# Fitting a minibinder to a YkgJ family protein

The surface this binder covers is part helix and part loop. A target helix displays tyrosine, methionine and isoleucine side chains, a neighboring loop adds another methionine, and lysines and aspartates lie around this oily patch. The target is a YkgJ family cysteine cluster protein from Thermoprotei.

Target sequence: MVEKAKKLGKLRLLGAQEKFRFSCERCDLCCGTGPNVSVTIFDAVRMAKKVGVGVEEFIRTYLKVILADMIPVMTLQGDMKGRCVFLGFDHEGKTYCKIYEARPMKCRLYPLKIVKLSGNLLALDEECPGVGKGEETQPPWEEIENYRKEIKRHYEILMRLIIHEGKDPLDALREALILAKDELEKH

Starting minibinder, 91 residues: MLSNEEIVRLLRFYLRRIRARPRPSRRDVRPIYELFIRWARIHFGNPDLGELRRELDEILLGRRFSESEFEIRKENLQHFVEVFIEEAERQ

Every structure and binding outcome here is a computed prediction, with nothing measured.

The binder's fourth helix supplies most of the starting interface. Its Phe80, Val83 and Phe84 gather around target Met159, while its Arg73 and Glu75 form salt bridges with target Asp69 and Lys106, respectively. The second and third helices cover target Met70. Each variant is made from the best design so far, called the current lead, and mutations always refer to the binder.

## Arg73His/Glu75Trp/Arg90Ile

Judged against the starting design, this variant's predicted hold on the target is far looser. Histidine keeps a hydrogen bond to target Asp69 but loses the salt bridge. Tryptophan trades polar bonds with target Ser38 and Lys106 for packing against Ser38 and Tyr155, and isoleucine lets go of target Glu156. The lost charge pairing is a likely cause, though no single mutation can be blamed.

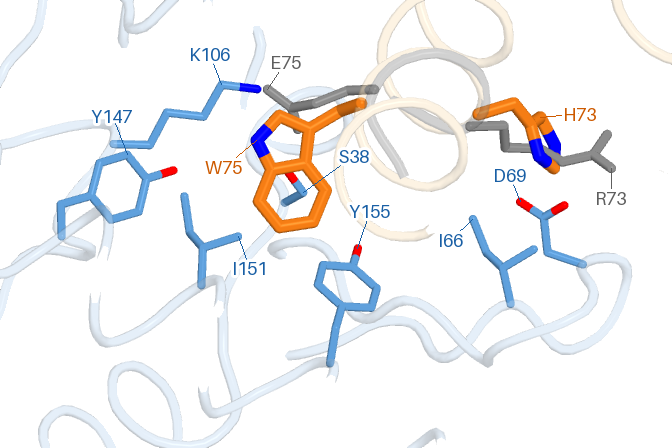
Glu75Trp and Arg73His, with old side chains in gray, new ones in orange, and target residues including Ser38, Asp69 and Lys106 in blue. The close-ups each come from a single predicted structure, whose polar contacts are dashed; the discussion ignores those that don't recur across predictions.

## Tyr33Leu/His79Leu

With these two leucines, predicted binding goes down sharply. Binder Leu33 still meets target Met70, while binder Leu79 keeps target Leu117 and Ile151 but loses Tyr155. Nearby, the binder's Glu75 and Asn76 lose their hydrogen bonds to target Ser38 and the Ile71 backbone, suggesting that the fourth helix sits less well in this variant.

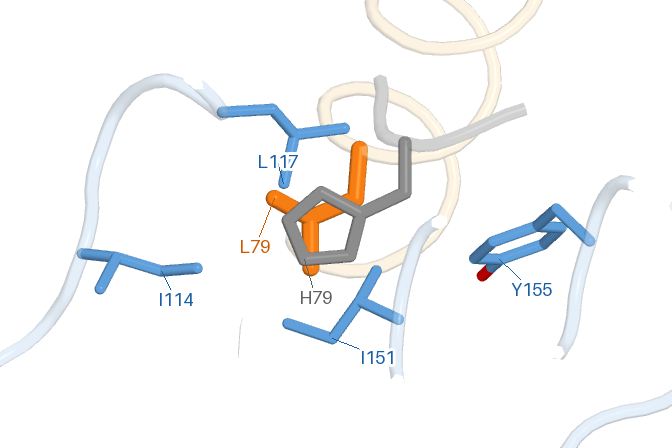
His79Leu among target Ile114, Leu117, Ile151 and Tyr155.

## Tyr33Ile/Ser68Met/Asn76Tyr

Modeling suggests that the binder loses affinity with this trio. Its small Asn76 hydrogen bonds to target Asp69, Tyr155 and the Ile71 backbone. Tyrosine fills the same area but keeps only the backbone bond, which may account for the loss. Binder Ile33 stays against target Met70, and binder Met68 finds no lasting partner.

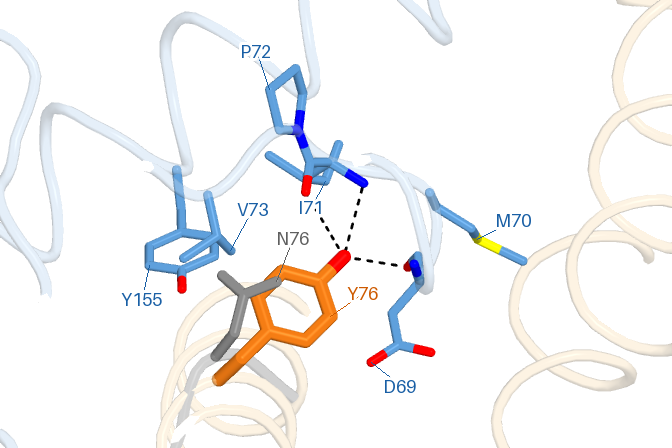
Asn76Tyr beside target Asp69, Ile71, Val73 and Tyr155.

## Arg19Asp/Glu82Arg

The model says these charge reversals greatly weaken the interface. Binder Arg19 and Glu82 both lie against target Lys116, and the glutamate also hydrogen bonds to the backbone of target Leu117. After the swap, the aspartate has no stable contact and the arginine only grazes that leucine. Arginine's side chain cannot accept a hydrogen bond as a carboxylate can, a plausible part of the cost.

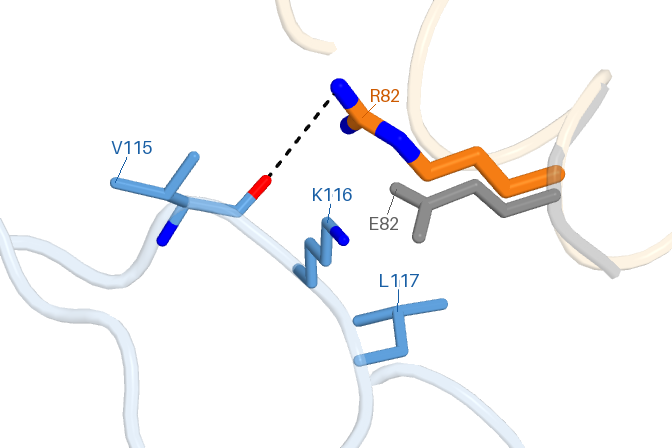
Glu82Arg next to target Val115, Lys116 and Leu117.

## Ala40Ile/Glu82Asn

The computed verdict on this pair is that it strongly destabilizes binding. Isoleucine makes fuller contact with target Ile163 than alanine does. Asparagine still touches target Leu117 but loses the backbone hydrogen bond, perhaps because it is shorter than glutamate.

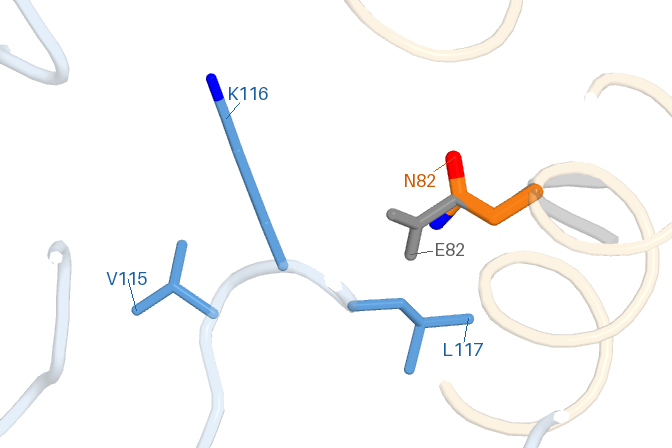
Glu82Asn alongside target Val115, Lys116 and Leu117.

## Phe44His/Phe65Ser

Compared with the current lead, the predicted grip is about the same. Histidine preserves the ring contact with target His164 and adds a hydrogen bond to it, while serine removes only a glancing contact with target Ala68. Both changes may be minor, or they may cancel. The starting design remains the current lead.

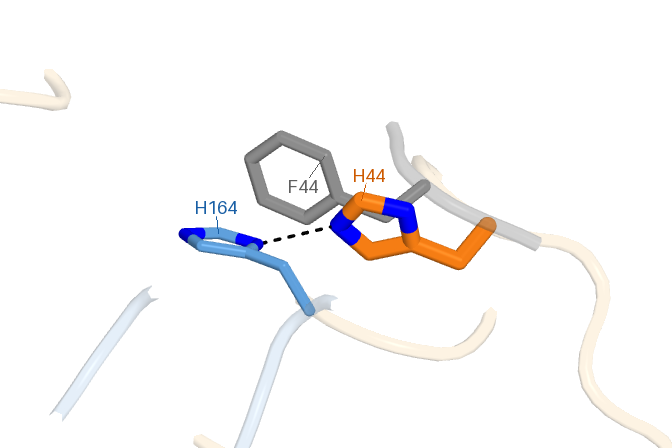
Phe44His facing target His164.

## Ile37Val/Phe44Tyr

Predicted binding goes up with this pair, which becomes the current lead. Valine gives up a faint touch on target Met70, and tyrosine rests against target His164 as phenylalanine does, so the local contacts do not explain the gain. Elsewhere, binder Leu52, Phe65 and Phe80 pick up target Pro169, Ile66 and Ile163, respectively, while some other contacts lapse. The binder may be settling a little differently.

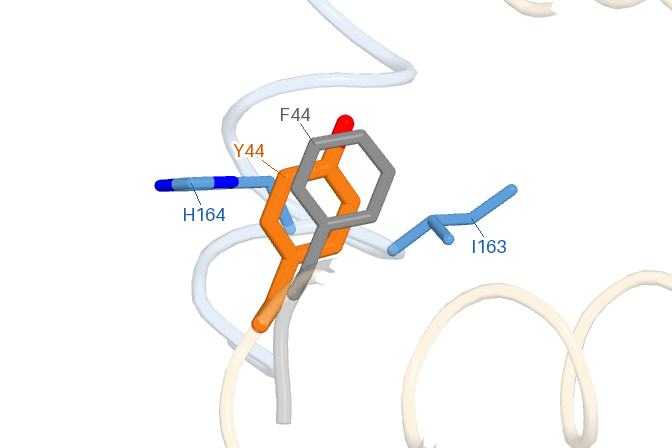
Phe44Tyr near target Ile163 and His164.

## Leu60Tyr/Glu86Asp

In the model, these mutations cost the binder affinity. Its Glu86 forms a salt bridge with target Lys152, but aspartate, one carbon shorter, hardly reaches the lysine. Tyrosine also loses the leucine's light contact with target Ala68 and Asp69. Keeping a charge may not be enough when its reach changes.

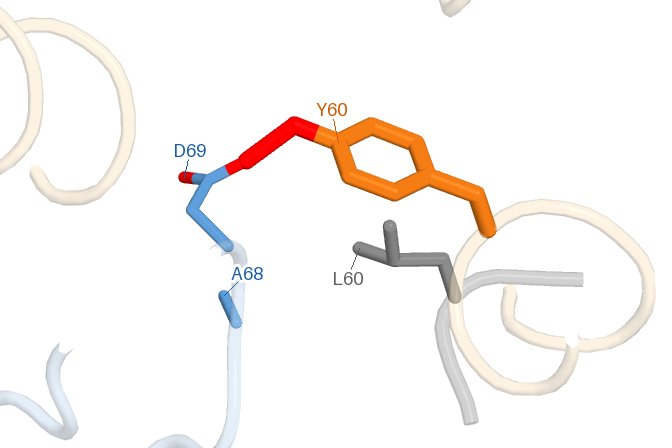
Leu60Tyr by target Ala68 and Asp69.

## Phe80Met/Glu86Ile

The model reports a weaker interface for this variant. Methionine keeps target Ile71 and Tyr155 and picks up Met70, but loses the phenylalanine's contacts with Met159 and Ile163 on the target helix. Isoleucine cannot pair with target Lys152. Reduced helix coverage and the missing salt bridge could both contribute.

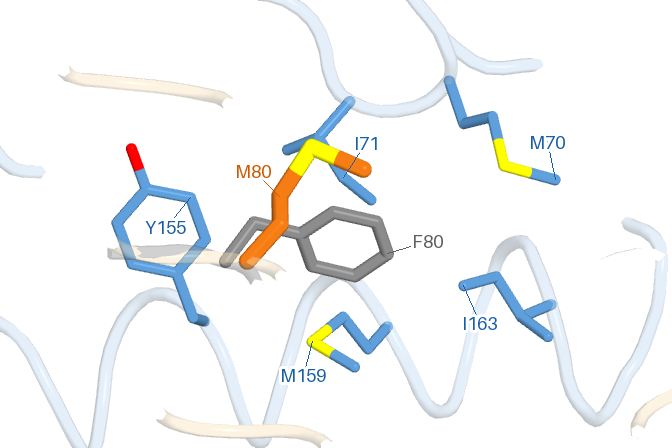
Phe80Met amid target Met70, Ile71, Tyr155, Met159 and Ile163.

## Tyr44Ile/Glu75Asp/Glu82Asp

This combination is predicted to be highly destabilizing for binding. Isoleucine loses touch with target His164. Binder Asp75 retains the salt bridge to target Lys106 but drops the hydrogen bond to target Ser38, and binder Asp82 loses the bond to the target's Leu117 backbone. All three replacements are shorter and seem to fall short of their partners.

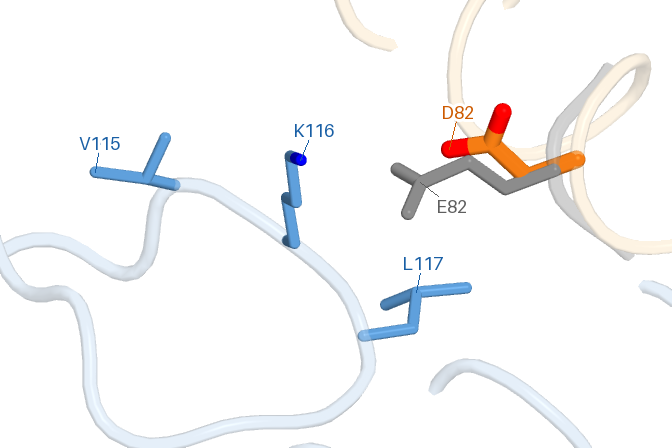
Glu82Asp with target Val115, Lys116 and Leu117.

## Tyr33Leu/His79Leu on top of Ile37Val/Phe44Tyr

Set against the current lead, this variant has a firmer predicted hold, and both leucines are carried forward. Binder Leu33 replaces a hydrogen bond to target Asp69 with simple packing and keeps target Met70. Binder Leu79 now touches target Leu117, Ile151 and Tyr155 together, a hydrophobic setting that suits it. The binder's Leu49 and Arg53 also reach target Met70.

The same pair fares far worse in the starting design, which differs only at binder positions 37 and 44. A mutation's effect can depend on the rest of the protein, here perhaps through how the helices settle.

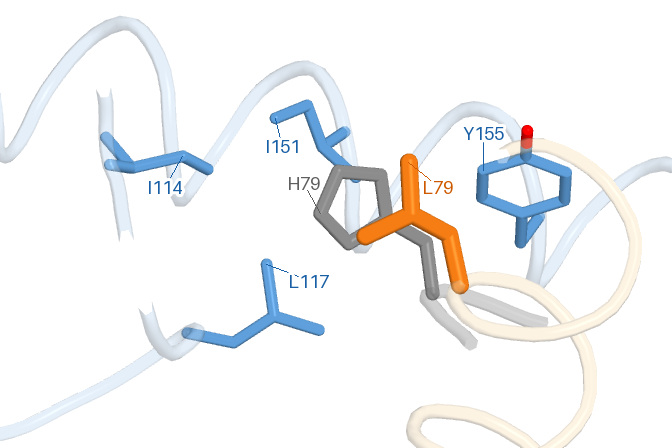
His79Leu surrounded by target Ile114, Leu117, Ile151 and Tyr155.

## Ser68Thr/Glu69Ile

Here, computed binding drops steeply. Threonine touches target Asn36 just as serine does. Isoleucine maintains contact with target Ile66 but cannot replace the glutamate's salt bridge to target Lys64, the most evident candidate for the loss. Binder Asn46 also loses a hydrogen bond to the target's Ile163 backbone.

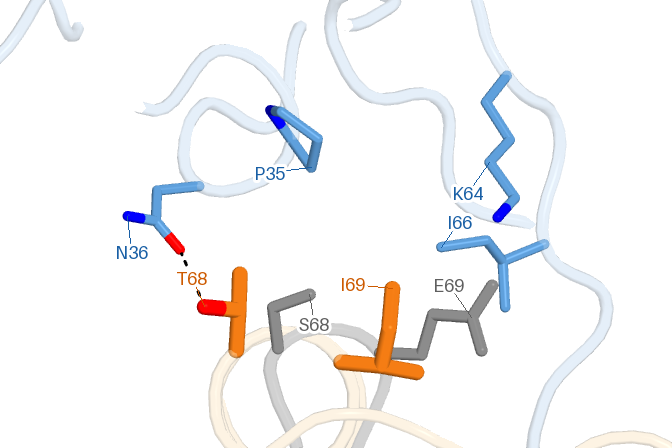
Ser68Thr and Glu69Ile near target Pro35, Asn36, Lys64 and Ile66.

## Ile72Asn/Arg73Phe

Modeling points to a large loss of affinity with this pair, and the binder shifts on the target. Asparagine gives up the isoleucine's packing with target Val73 and Thr75, instead hydrogen bonding to target Ser38, Lys106 and the Asn36 backbone. Phenylalanine stays beside target Asp69 without a salt bridge. New hydrogen bonds need not repay such losses, since polar groups must shed water to form them.

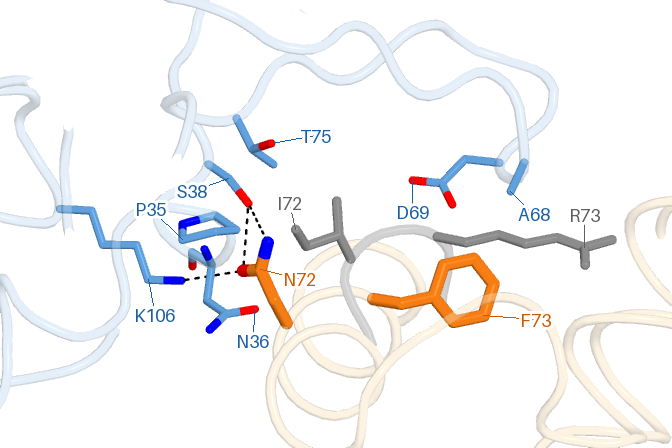
Ile72Asn and Arg73Phe with target Asn36, Ser38, Asp69, Thr75 and Lys106.

## Phe36Val/Asp48Arg/Glu55Arg

According to the model, this trio strengthens the interface, and it becomes the current lead. Valine keeps the phenylalanine's contact with target Ile163 and adds target Met70. Binder Arg55 forms a salt bridge with target Asp168, where the like-charged glutamate has no partner. Position 48 makes no lasting contact before or after. Better fit and charge matching are both plausible, but these mutations are not tested separately.

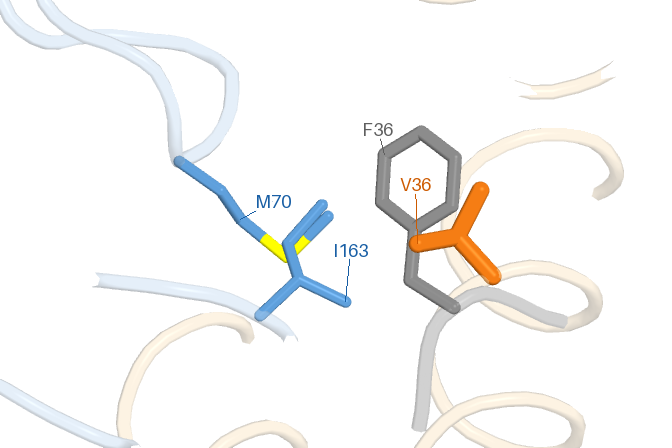
Phe36Val beside target Met70 and Ile163.

## Leu77His/Phe80Val/Glu87Tyr

The predicted verdict here is severe destabilization of binding. Valine retains target Ile71 and Tyr155 but loses Met70, Met159 and Ile163, probably leaving the hydrophobic center underfilled. Histidine adds a hydrogen bond to target Asp69. Tyrosine removes a negative charge near target Glu156, yet makes no stable contact of its own.

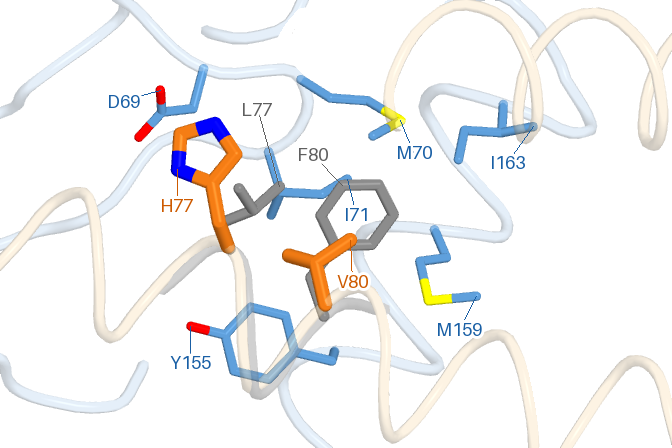
Phe80Val and Leu77His among target Asp69, Met70, Tyr155, Met159 and Ile163.

## Val36Pro/Ala40Leu/Arg55Lys

Next to the current lead, this variant's modeled grip is much looser. Proline loses target Met70 and Ile163, and may distort the second helix because it lacks a backbone NH. Leucine gains contact with target Ile163. Lysine, although still positive, loses the bridge to target Asp168 and only brushes target Pro169.

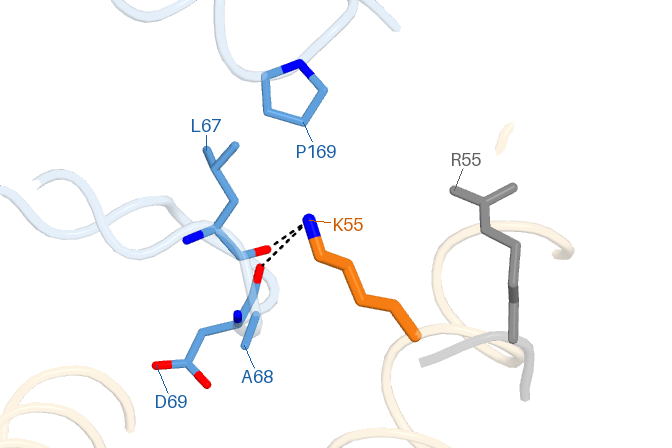
Arg55Lys near target Leu67, Ala68, Asp69 and Pro169, with the old binder laid onto the new pose.

## Phe80Asn/Glu82Ser

With these mutations, expected binding goes down. Asparagine keeps the phenylalanine's neighbors except target Ile163, but places a polar amide in largely oily surroundings, probably a poor match. Serine loses the hydrogen bond to the target's Leu117 backbone, like the earlier replacements for binder Glu82.

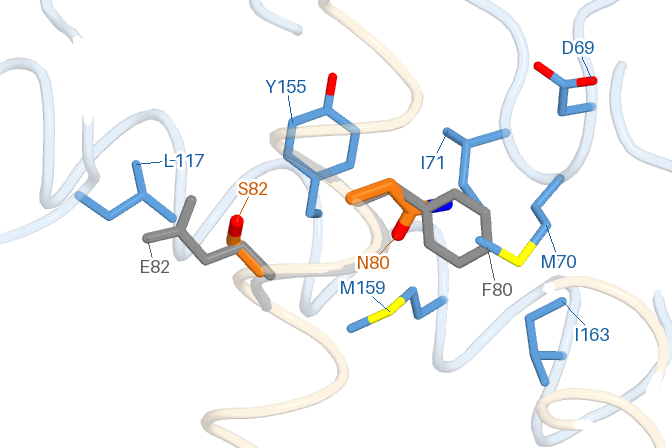
Phe80Asn and Glu82Ser with target Met70, Ile71, Leu117, Tyr155, Met159 and Ile163.

## Ser66Thr/Arg73Ile

Modeling suggests that this pair costs a great deal of affinity. Binder position 66 lies in a loop and has no lasting target contact with either side chain. Isoleucine lies against target Ile66 and Ala68 but gives up the salt bridge to target Asp69. That loss is the likelier cause, and it fits the other variants that replace binder Arg73.

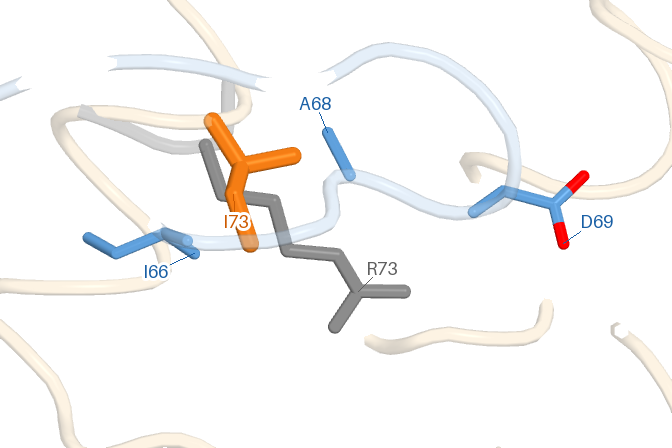
Arg73Ile alongside target Ile66, Ala68 and Asp69.

## The final design

The best design carries Tyr33Leu/Phe36Val/Ile37Val/Phe44Tyr/Asp48Arg/Glu55Arg/His79Leu. It is predicted to bind far better than the starting design, and its interface is modeled with confidence.

Final sequence: MLSNEEIVRLLRFYLRRIRARPRPSRRDVRPILELVVRWARIHYGNPRLGELRRRLDEILLGRRFSESEFEIRKENLQLFVEVFIEEAERQ

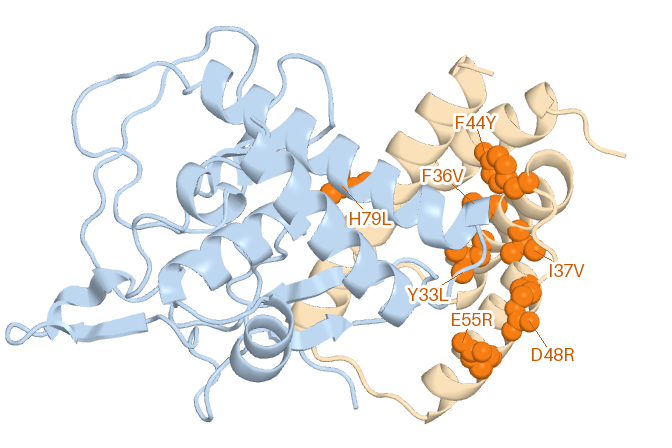
The final complex, with the target in pale blue, the binder in pale orange, and side chains that differ from the start as orange spheres.

## What this target wants from a binder

Because the mutations come in groups, preferences at single positions are inferences. At the center, the predictions favor hydrophobic side chains on the binder's fourth helix. A large ring at binder position 80 spans target Met70, Ile71, Tyr155, Met159 and Ile163, supported by binder Val83 and Phe84. Binder Ile72 covers target Val73, and leucine at 79 can suit target Leu117 and Ile151, depending on the surrounding sequence.

Around that center, they favor polar side chains with matching charge and enough reach. Binder Glu69, Arg73, Glu75 and Glu86 pair with target Lys64, Asp69, Lys106 and Lys152, respectively. Binder Asn76 and Glu82 hydrogen bond to the target backbone at Ile71 and Leu117.

The second and third helices appear to offer more room for change. There the favored design places Val36, Leu49, Leu52 and Leu56 around target Met70, a ring at position 44 against target His164, and arginine at 55 opposite target Asp168.

The predictions argue against shortening the interface glutamates, trading salt bridges for hydrophobic contact, making position 80 small or polar, and putting proline in the second helix.